The target is a phosphopantetheine-binding protein from Micromonosporaceae.

Target sequence: MIIESPVDTPSVPWHPRYEQVLREHLPDAAATLRGSDSLFDLGLDSFDMVELLVALEAAFGVIFPDETLTADTFATVGSLWAALAELLPTPPDGLADNSPPRADDRSGGR

Starting binder sequence: MKKRRKKRRKKRIKKILKNRKKLRKDLKRYEAILENLKDDLPPDEVEELKEFIEELKEVAAKL

Modelled complex:
């Protein structure tokens, strides 16, 4: 009965590094985090919001666009992750942009 | 007294001071983020954030 429901359970869709950084800025978030959890109810204050954004940018090498710097983005654990995830490079999963930047690595023809 | 809030601010300052390169970069980013969020935050929290950023600027100027 533990994690038997694969798709309907409240599983965490975010990268473990996102959660690690998030928890560094939450005072008492020892419980399981859910995407619907309000960040402010978890104890995030305005100082934490600013520090967390900068920490996430540094950890993932991204910069949040100004349009994402809103209260809606910080509403829940899931909304912040969604904003971050849109900035991350994703593995090719059917993306039409096939820009192989590996000319130097392929010249050898191993 | 608001010891919990003061303790957290001291902890934040100590963490930030560990990396002086990061401090200057973070200050510019902190200001940009605050400008975008200030209409969404309570005014007293915006004021506290401005004071925090000014304190960091003073520390950075001494380094």
């Amino acid at each position: 009965m533990i994690i038997e429901s694969p798709v309907d359970t409240p599983s965490v869709p975010w990268h473990p590094r996102y959660e690690q950084v998030l928890r560094e800025h939450l005072p008492d978030a020892a419980a399981t985090l859910r995407g619907s959890d309000s960040l402010f109810d978890l104890g995030l204050d305005s100082f934490d919001m600013v520090e967390l954004l900068v920490a996430l940018e540094a950890a993932f090498g991204v910069i949040f666009p100004d349009e994402t710097l809103t209260a809606d983005t910080f509403a829940t654990v899931g909304s912040l992750w969604a904003a971050l995830a849109e900035l991350l490079p994703t593995p090719p999963d059917g993306l039409a942009d096939n820009s192989p930047p590996r000319a130097d690595d392929r010249s050898g023809g191993r | 007294m608001k010891k919990r809030r003061k303790k957290r601010r001291k902890k934040r300052i100590k963490k930030i001071l560990k990396n002086r390169k990061k401090l200057r970069k973070d200050l510019k980013r902190y200001e940009a983020i605050l400008e975008n969020l200030k209409d969404d935050l309570p005014p007293d929290e915006v004021e506290e954030l401005k004071e925090f950023i000014e304190e960091l600027k003073e520390v950075a100027a001494k380094l």

All structures and binding outcomes here are computational predictions, and none has been measured.

## Step 1

Arg12Ala + Lys15Tyr + Leu37Phe weakens the modelled interaction, so the starting design remains the parent sequence. Binder Arg12, in helix 1, forms salt bridges with target Asp45, Asp48 and Glu51, which alanine cannot do. Binder Tyr15 only grazes target Val50. Although binder Phe37 reaches further into the target's hydrophobic surface, the pose shifts and binder Arg29 and Tyr30 leave target Val54.

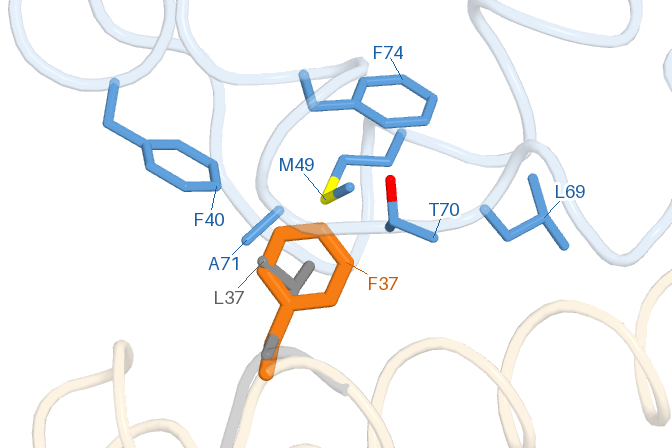
Leu37Phe near target Met49, Leu69 and Phe74, with the old binder laid onto the new pose (old side chain gray, new one orange, target residues blue). In every panel, a dashed line is a polar contact in that particular model; the text counts only contacts that most of the models share.

## Step 2

Arg12Lys + Glu45Arg + Leu49Val is predicted to be neutral and is not kept. Binder Lys12 retains salt bridges to target Asp48 and Glu51, as expected of another long, positive side chain. In binder helix 3, Arg45 rests against target Ser46 without the former hydrogen bond, and the shorter Val49 no longer reaches target Phe47.

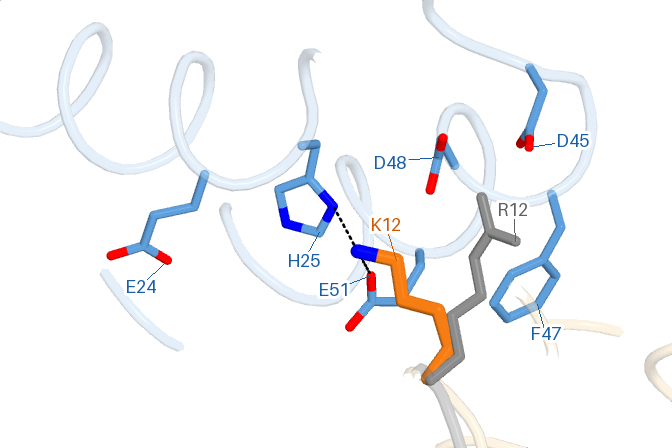
Arg12Lys with target Asp45, Phe47, Asp48 and Glu51.

## Step 3

With Arg29Ile + Tyr30Leu + Leu49Tyr, predicted affinity falls sharply, and no reliable complex emerges. In the parent sequence, binder Arg29 in helix 2 pairs with target Glu57 and hydrogen-bonds to the backbone of target Phe64. Isoleucine can do neither. The other mutations alter side chains lying against target Val50, so the cause may be shared.

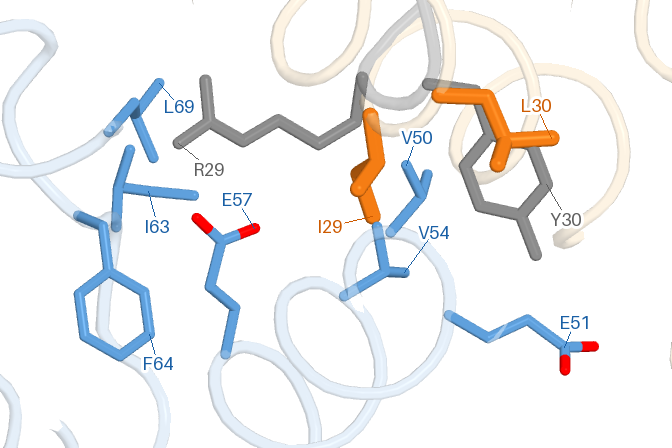
Arg29Ile + Tyr30Leu laid onto the earlier pose, near target Val50, Val54, Glu57 and Phe64.

## Step 4

Arg9Met + Arg29Gln + Phe52Gln is predicted to be strongly deleterious, leaving the binder's placement uncertain. Glutamine at binder position 29 can form hydrogen bonds but offers no charge to target Glu57. Binder Arg9 and Phe52 normally lie against target Phe47, and a polar amide is probably a poor substitute for the Phe52 ring.

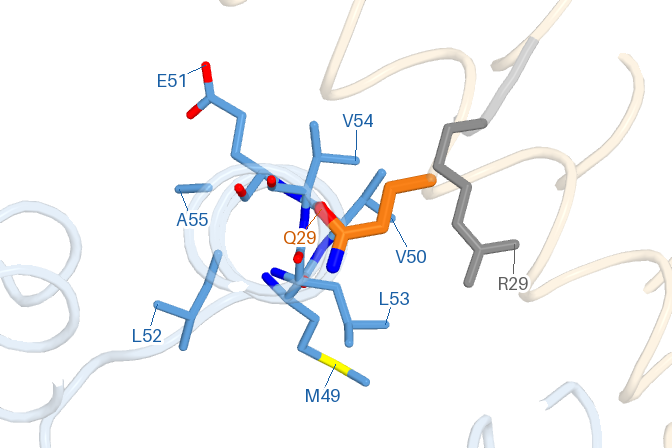
Arg29Gln laid onto the earlier pose, near target Val50, Leu53 and Val54.

## Step 5

Arg9Lys + Leu37Phe + Phe52Tyr is expected to hurt, and the parent sequence stays. Binder Lys9 and Tyr52 still meet target Phe47, while binder Phe37 adds contact with target Ala71 and Phe74. As in step 1, however, binder Arg29 and Tyr30 lose target Val54. The repetition suggests that a ring at position 37 displaces helix 2.

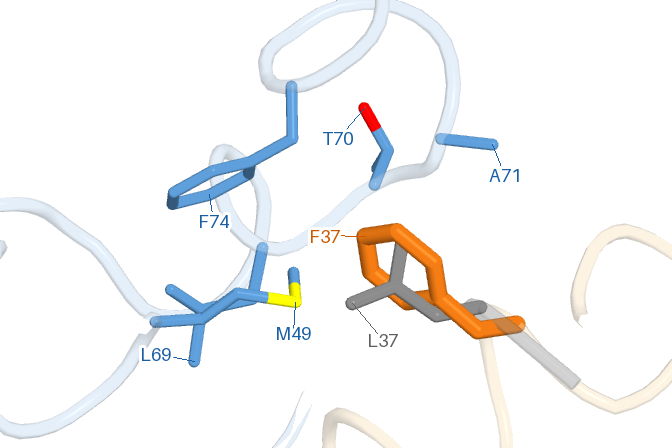
Leu37Phe near target Met49, Leu69 and Phe74, with the old binder laid onto the new pose.

## Step 6

The modelled interaction gets much weaker with Arg12His + Arg29Glu + Glu48Ile, and no dependable pose is found. Mostly uncharged histidine replaces a binder arginine facing acidic target residues, and binder Glu29 would probably repel target Glu57. The effect of changing binder Glu48, beside target Phe47, cannot be separated out.

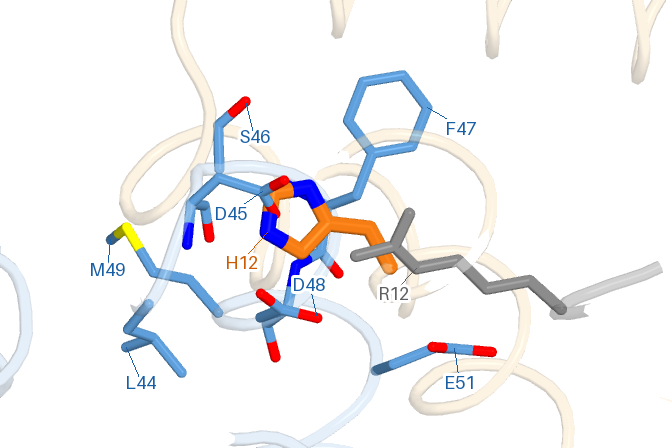
Arg12His laid onto the earlier pose, near target Asp45, Asp48 and Glu51.

## Step 7

Asn36Tyr + Glu48Lys + Phe52Lys is expected to hurt badly, again without a trustworthy complex. Binder Asn36 sits against target Asp66 and Leu69, where tyrosine may be too bulky. The lysines add positive charge to binder helix 3 and remove an aromatic partner of target Phe47.

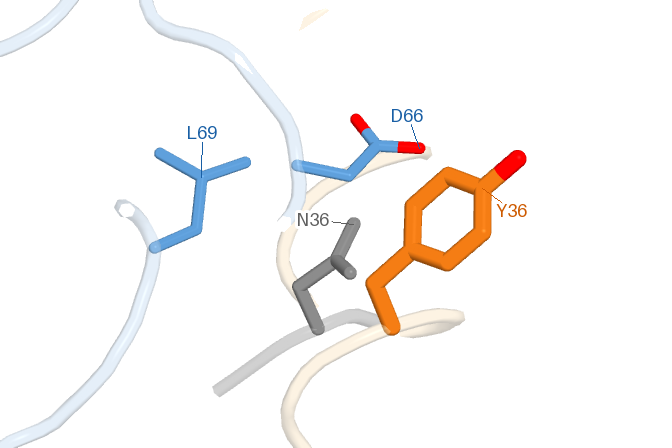
Asn36Tyr laid onto the earlier pose, beside target Asp66 and Leu69.

## Step 8

Ile33Phe + Asp40Tyr + Leu49Met strengthens the modelled interaction and becomes the parent sequence. Binder Ile33, in helix 2, touched target Val50 and Leu53; phenylalanine gives up Leu53 but spreads across target Ser46, Met49, Val50 and Phe74. Binder Tyr40, in a loop, stays against target Ala71 without the old backbone hydrogen bond, and binder Met49 keeps target Ser46 and Phe47. Better filling of the hydrophobic surface is a plausible explanation, though no mutation is tested alone.

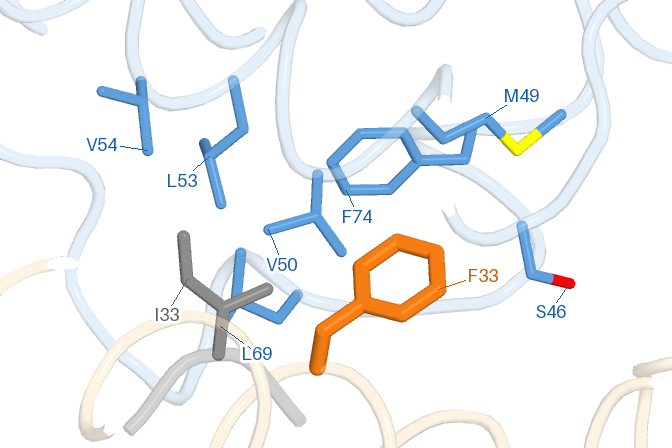
Ile33Phe with target Ser46, Met49, Val50 and Phe74.

## Step 9

Leu37Met + Leu63Gln leaves predicted affinity about level and is not adopted. Binder Met37 holds target Leu69, Thr70 and Ala71 but loses Phe74, so this flexible hydrophobic side chain seems a passable substitute. Binder position 63 makes no lasting target contact in either form.

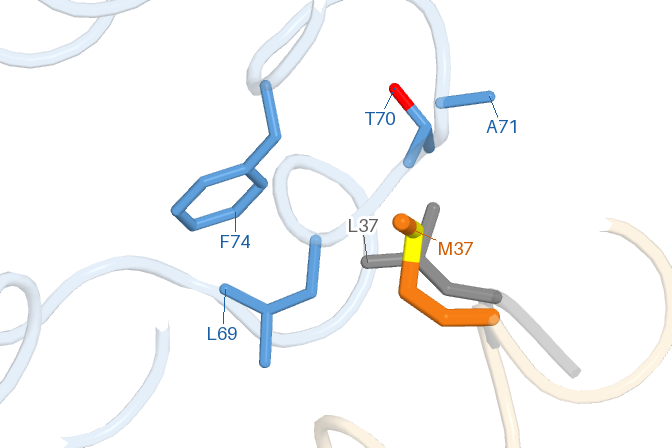
Leu37Met with target Leu69, Thr70, Ala71 and Phe74.

## Step 10

Predicted affinity drops steeply with Arg12Glu + Leu41Phe + Glu45Lys, and the binder has no convincing placement. Binder Glu12 would bring negative charge to target Asp48 and Glu51. Binder Lys45 cannot accept hydrogen bonds from target Ser46 as glutamate can, and binder Phe41 may crowd the same area.

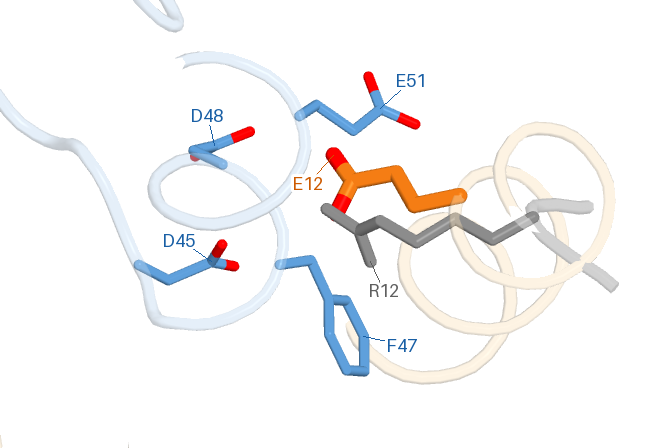
Arg12Glu with target Asp45, Phe47, Asp48 and Glu51.

## Step 11

Phe33Leu + Leu37Glu + Glu45Arg greatly weakens the modelled interaction, yielding no reliable pose. Binder Arg45 was tolerated in step 2, which points toward the helix 2 mutations. These remove the ring covering target Met49 and Val50 and put a charge against target Leu69 and Phe74, where shedding water would be costly.

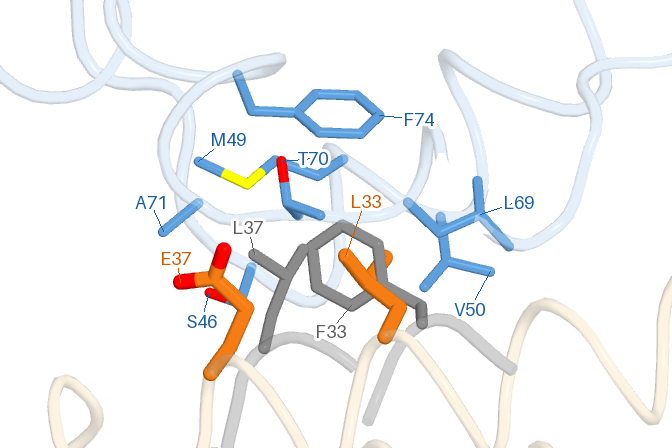
Phe33Leu + Leu37Glu with target Met49, Val50, Leu69 and Phe74.

## Step 12

With Arg9Asn + Lys25Tyr + Asp26Tyr, predicted affinity rises sharply, giving a new parent sequence. Binder Lys25 and Asp26 only skimmed the target. Now binder Tyr25 lies against target Val54, Glu57 and Ile63 and hydrogen-bonds to Glu57, while binder Tyr26 also covers target Val54. Tyrosine probably suits this mixed surface by combining a ring with a hydroxyl.

Binder Asn9 just brushes target Phe47. Binder Arg12 loses its salt bridges to target Asp48 and Glu51, so these appear dispensable in this design.

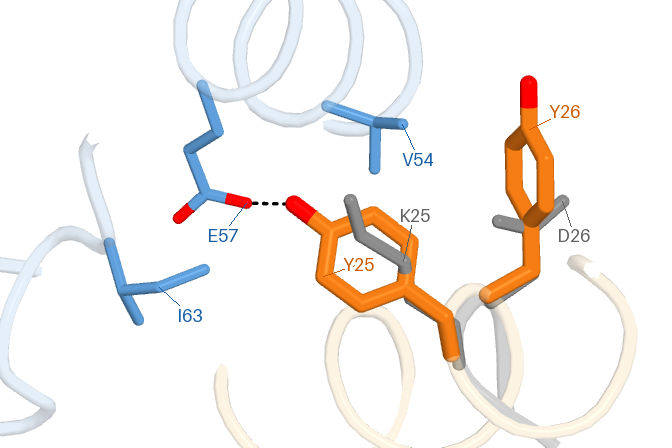
Lys25Tyr + Asp26Tyr with target Val54, Glu57 and Ile63.

## Step 13

Arg5Met + Lys10Ala + Tyr30Phe makes little predicted difference, and the parent sequence stands. Binder positions 5 and 10 have no persistent target contact. Binder Phe30 meets target Phe47 and Val50 just as tyrosine does, suggesting that the hydroxyl contributes little.

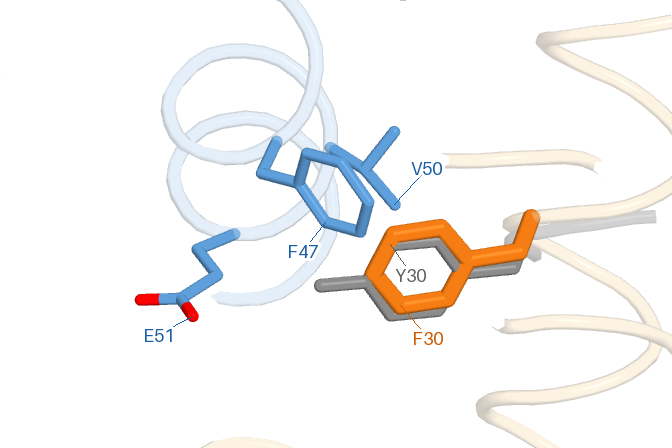
Tyr30Phe with target Phe47, Val50 and Glu51.

## Step 14

Tyr25Arg + Asn36Val + Met49Trp is predicted to be highly deleterious. Binder Arg25 forms a salt bridge with target Glu57 but uncovers target Val54. Binder Val36 loses hydrogen bonds to the backbone of target Asp66 and Leu69. Binder Trp49 adds contact with target Val50, yet binder Leu37 comes away from target Thr70, Ala71 and Phe74, perhaps because the large ring disturbs the fit.

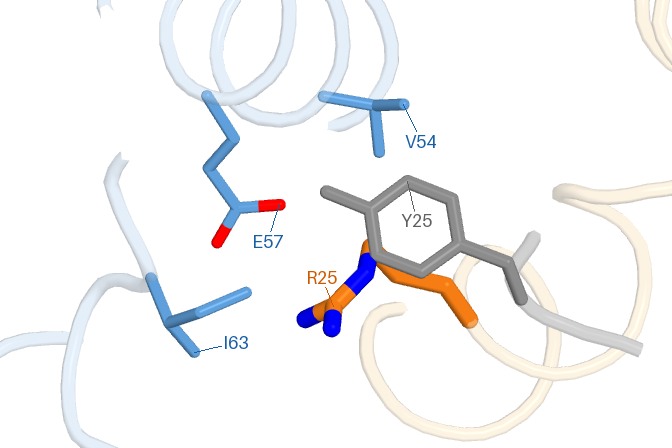
Tyr25Arg with target Val54, Glu57 and Ile63.

## Step 15

The modelled interaction gets weaker with Ile13Phe + Phe33Tyr + Leu37Met, which is set aside. Binder Phe13 stays clear of the target, and binder Met37 loses target Leu69 and Phe74. Binder Tyr33 keeps the same partners as phenylalanine. Since Met37 was tolerated in step 9, the new hydroxyl in hydrophobic surroundings is a suspect, but the contacts do not settle it.

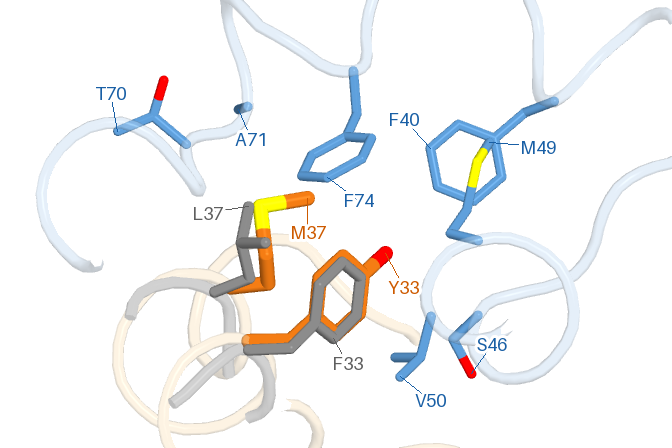
Phe33Tyr + Leu37Met with target Met49, Val50, Thr70, Ala71 and Phe74.

## Step 16

Arg5Met + Leu34Tyr + Tyr40His is predicted to be neutral and is not carried forward. Binder positions 5 and 34 remain off the interface. Binder His40 rests on target Ala71 as tyrosine does, so a smaller ring appears sufficient.

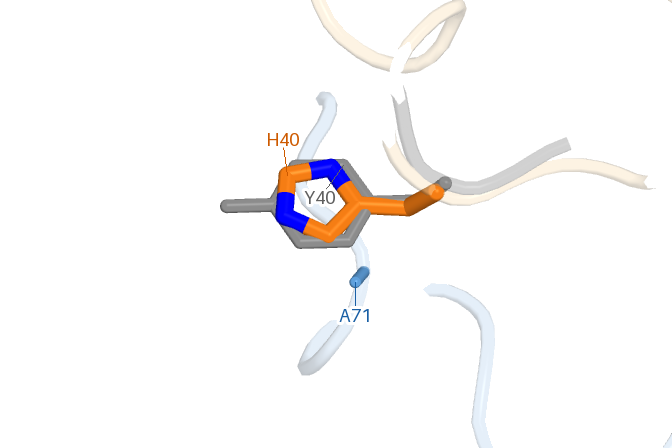
Tyr40His with target Ala71.

## Step 17

Arg20Pro + Leu63Gln is expected to help and is kept. Neither binder loop position has a lasting target contact before or after, so contacts do not explain the gain. Gln63 was part of the neutral step 9, hinting that Pro20 matters, possibly by stiffening the loop before helix 2.

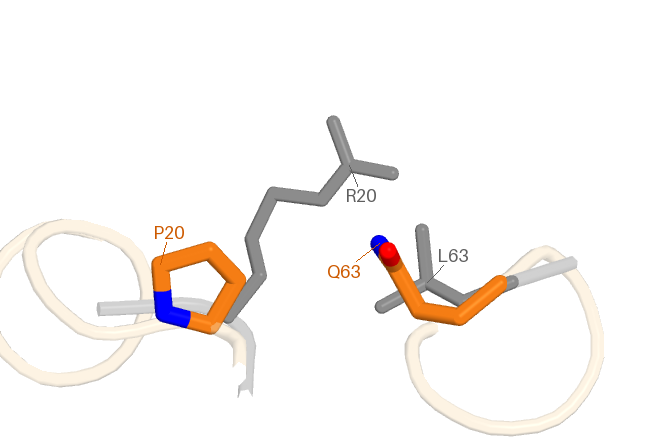
Arg20Pro + Leu63Gln, with no target residue close enough to be drawn.

## What the predictions favor

The best design combines steps 8, 12 and 17. Its interface is modelled with confidence, and its predicted affinity is far above that of the start.

Final binder sequence: MKKRRKKRNKKRIKKILKNPKKLRYYLKRYEAFLENLKDYLPPDEVEEMKEFIEELKEVAAKQ

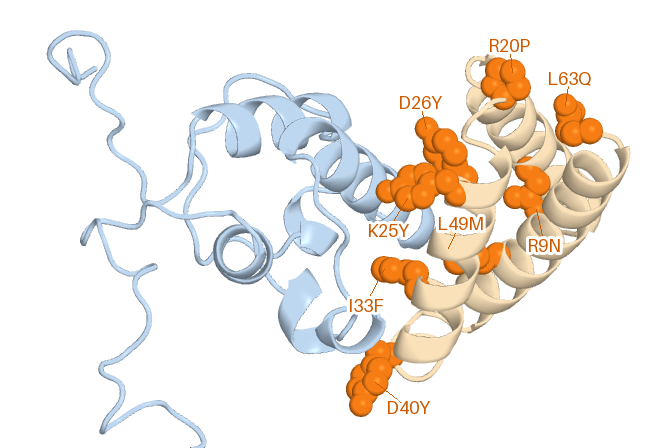
The final complex, with the target pale blue, the binder pale orange and side chains that differ from the start as orange spheres.

Binder helix 2 carries most of the interface. The predictions favor tyrosines at binder positions 25 and 26 over target Val54, a ring at 30, phenylalanine at 33 against target Met49, Val50 and Phe74, and leucine at 37. Among these, binder Arg29 and Asn36 supply hydrogen bonds to the target backbone, and Arg29 also pairs with target Glu57 and Asp66.

In binder helix 3, the predictions favor a medium-sized hydrophobic residue at 49 and phenylalanine at 52 beside target Phe47. Helix 1 seems to suit positive charge near target Asp48 and Glu51, though individual salt bridges can be lost.

The changes to avoid are replacing binder Arg29 or Asn36, placing an acid at 12 or 37, a large ring at 37 or 49, or a polar non-aromatic residue at 52. Each was tried only alongside other mutations, so these cautions remain inferences.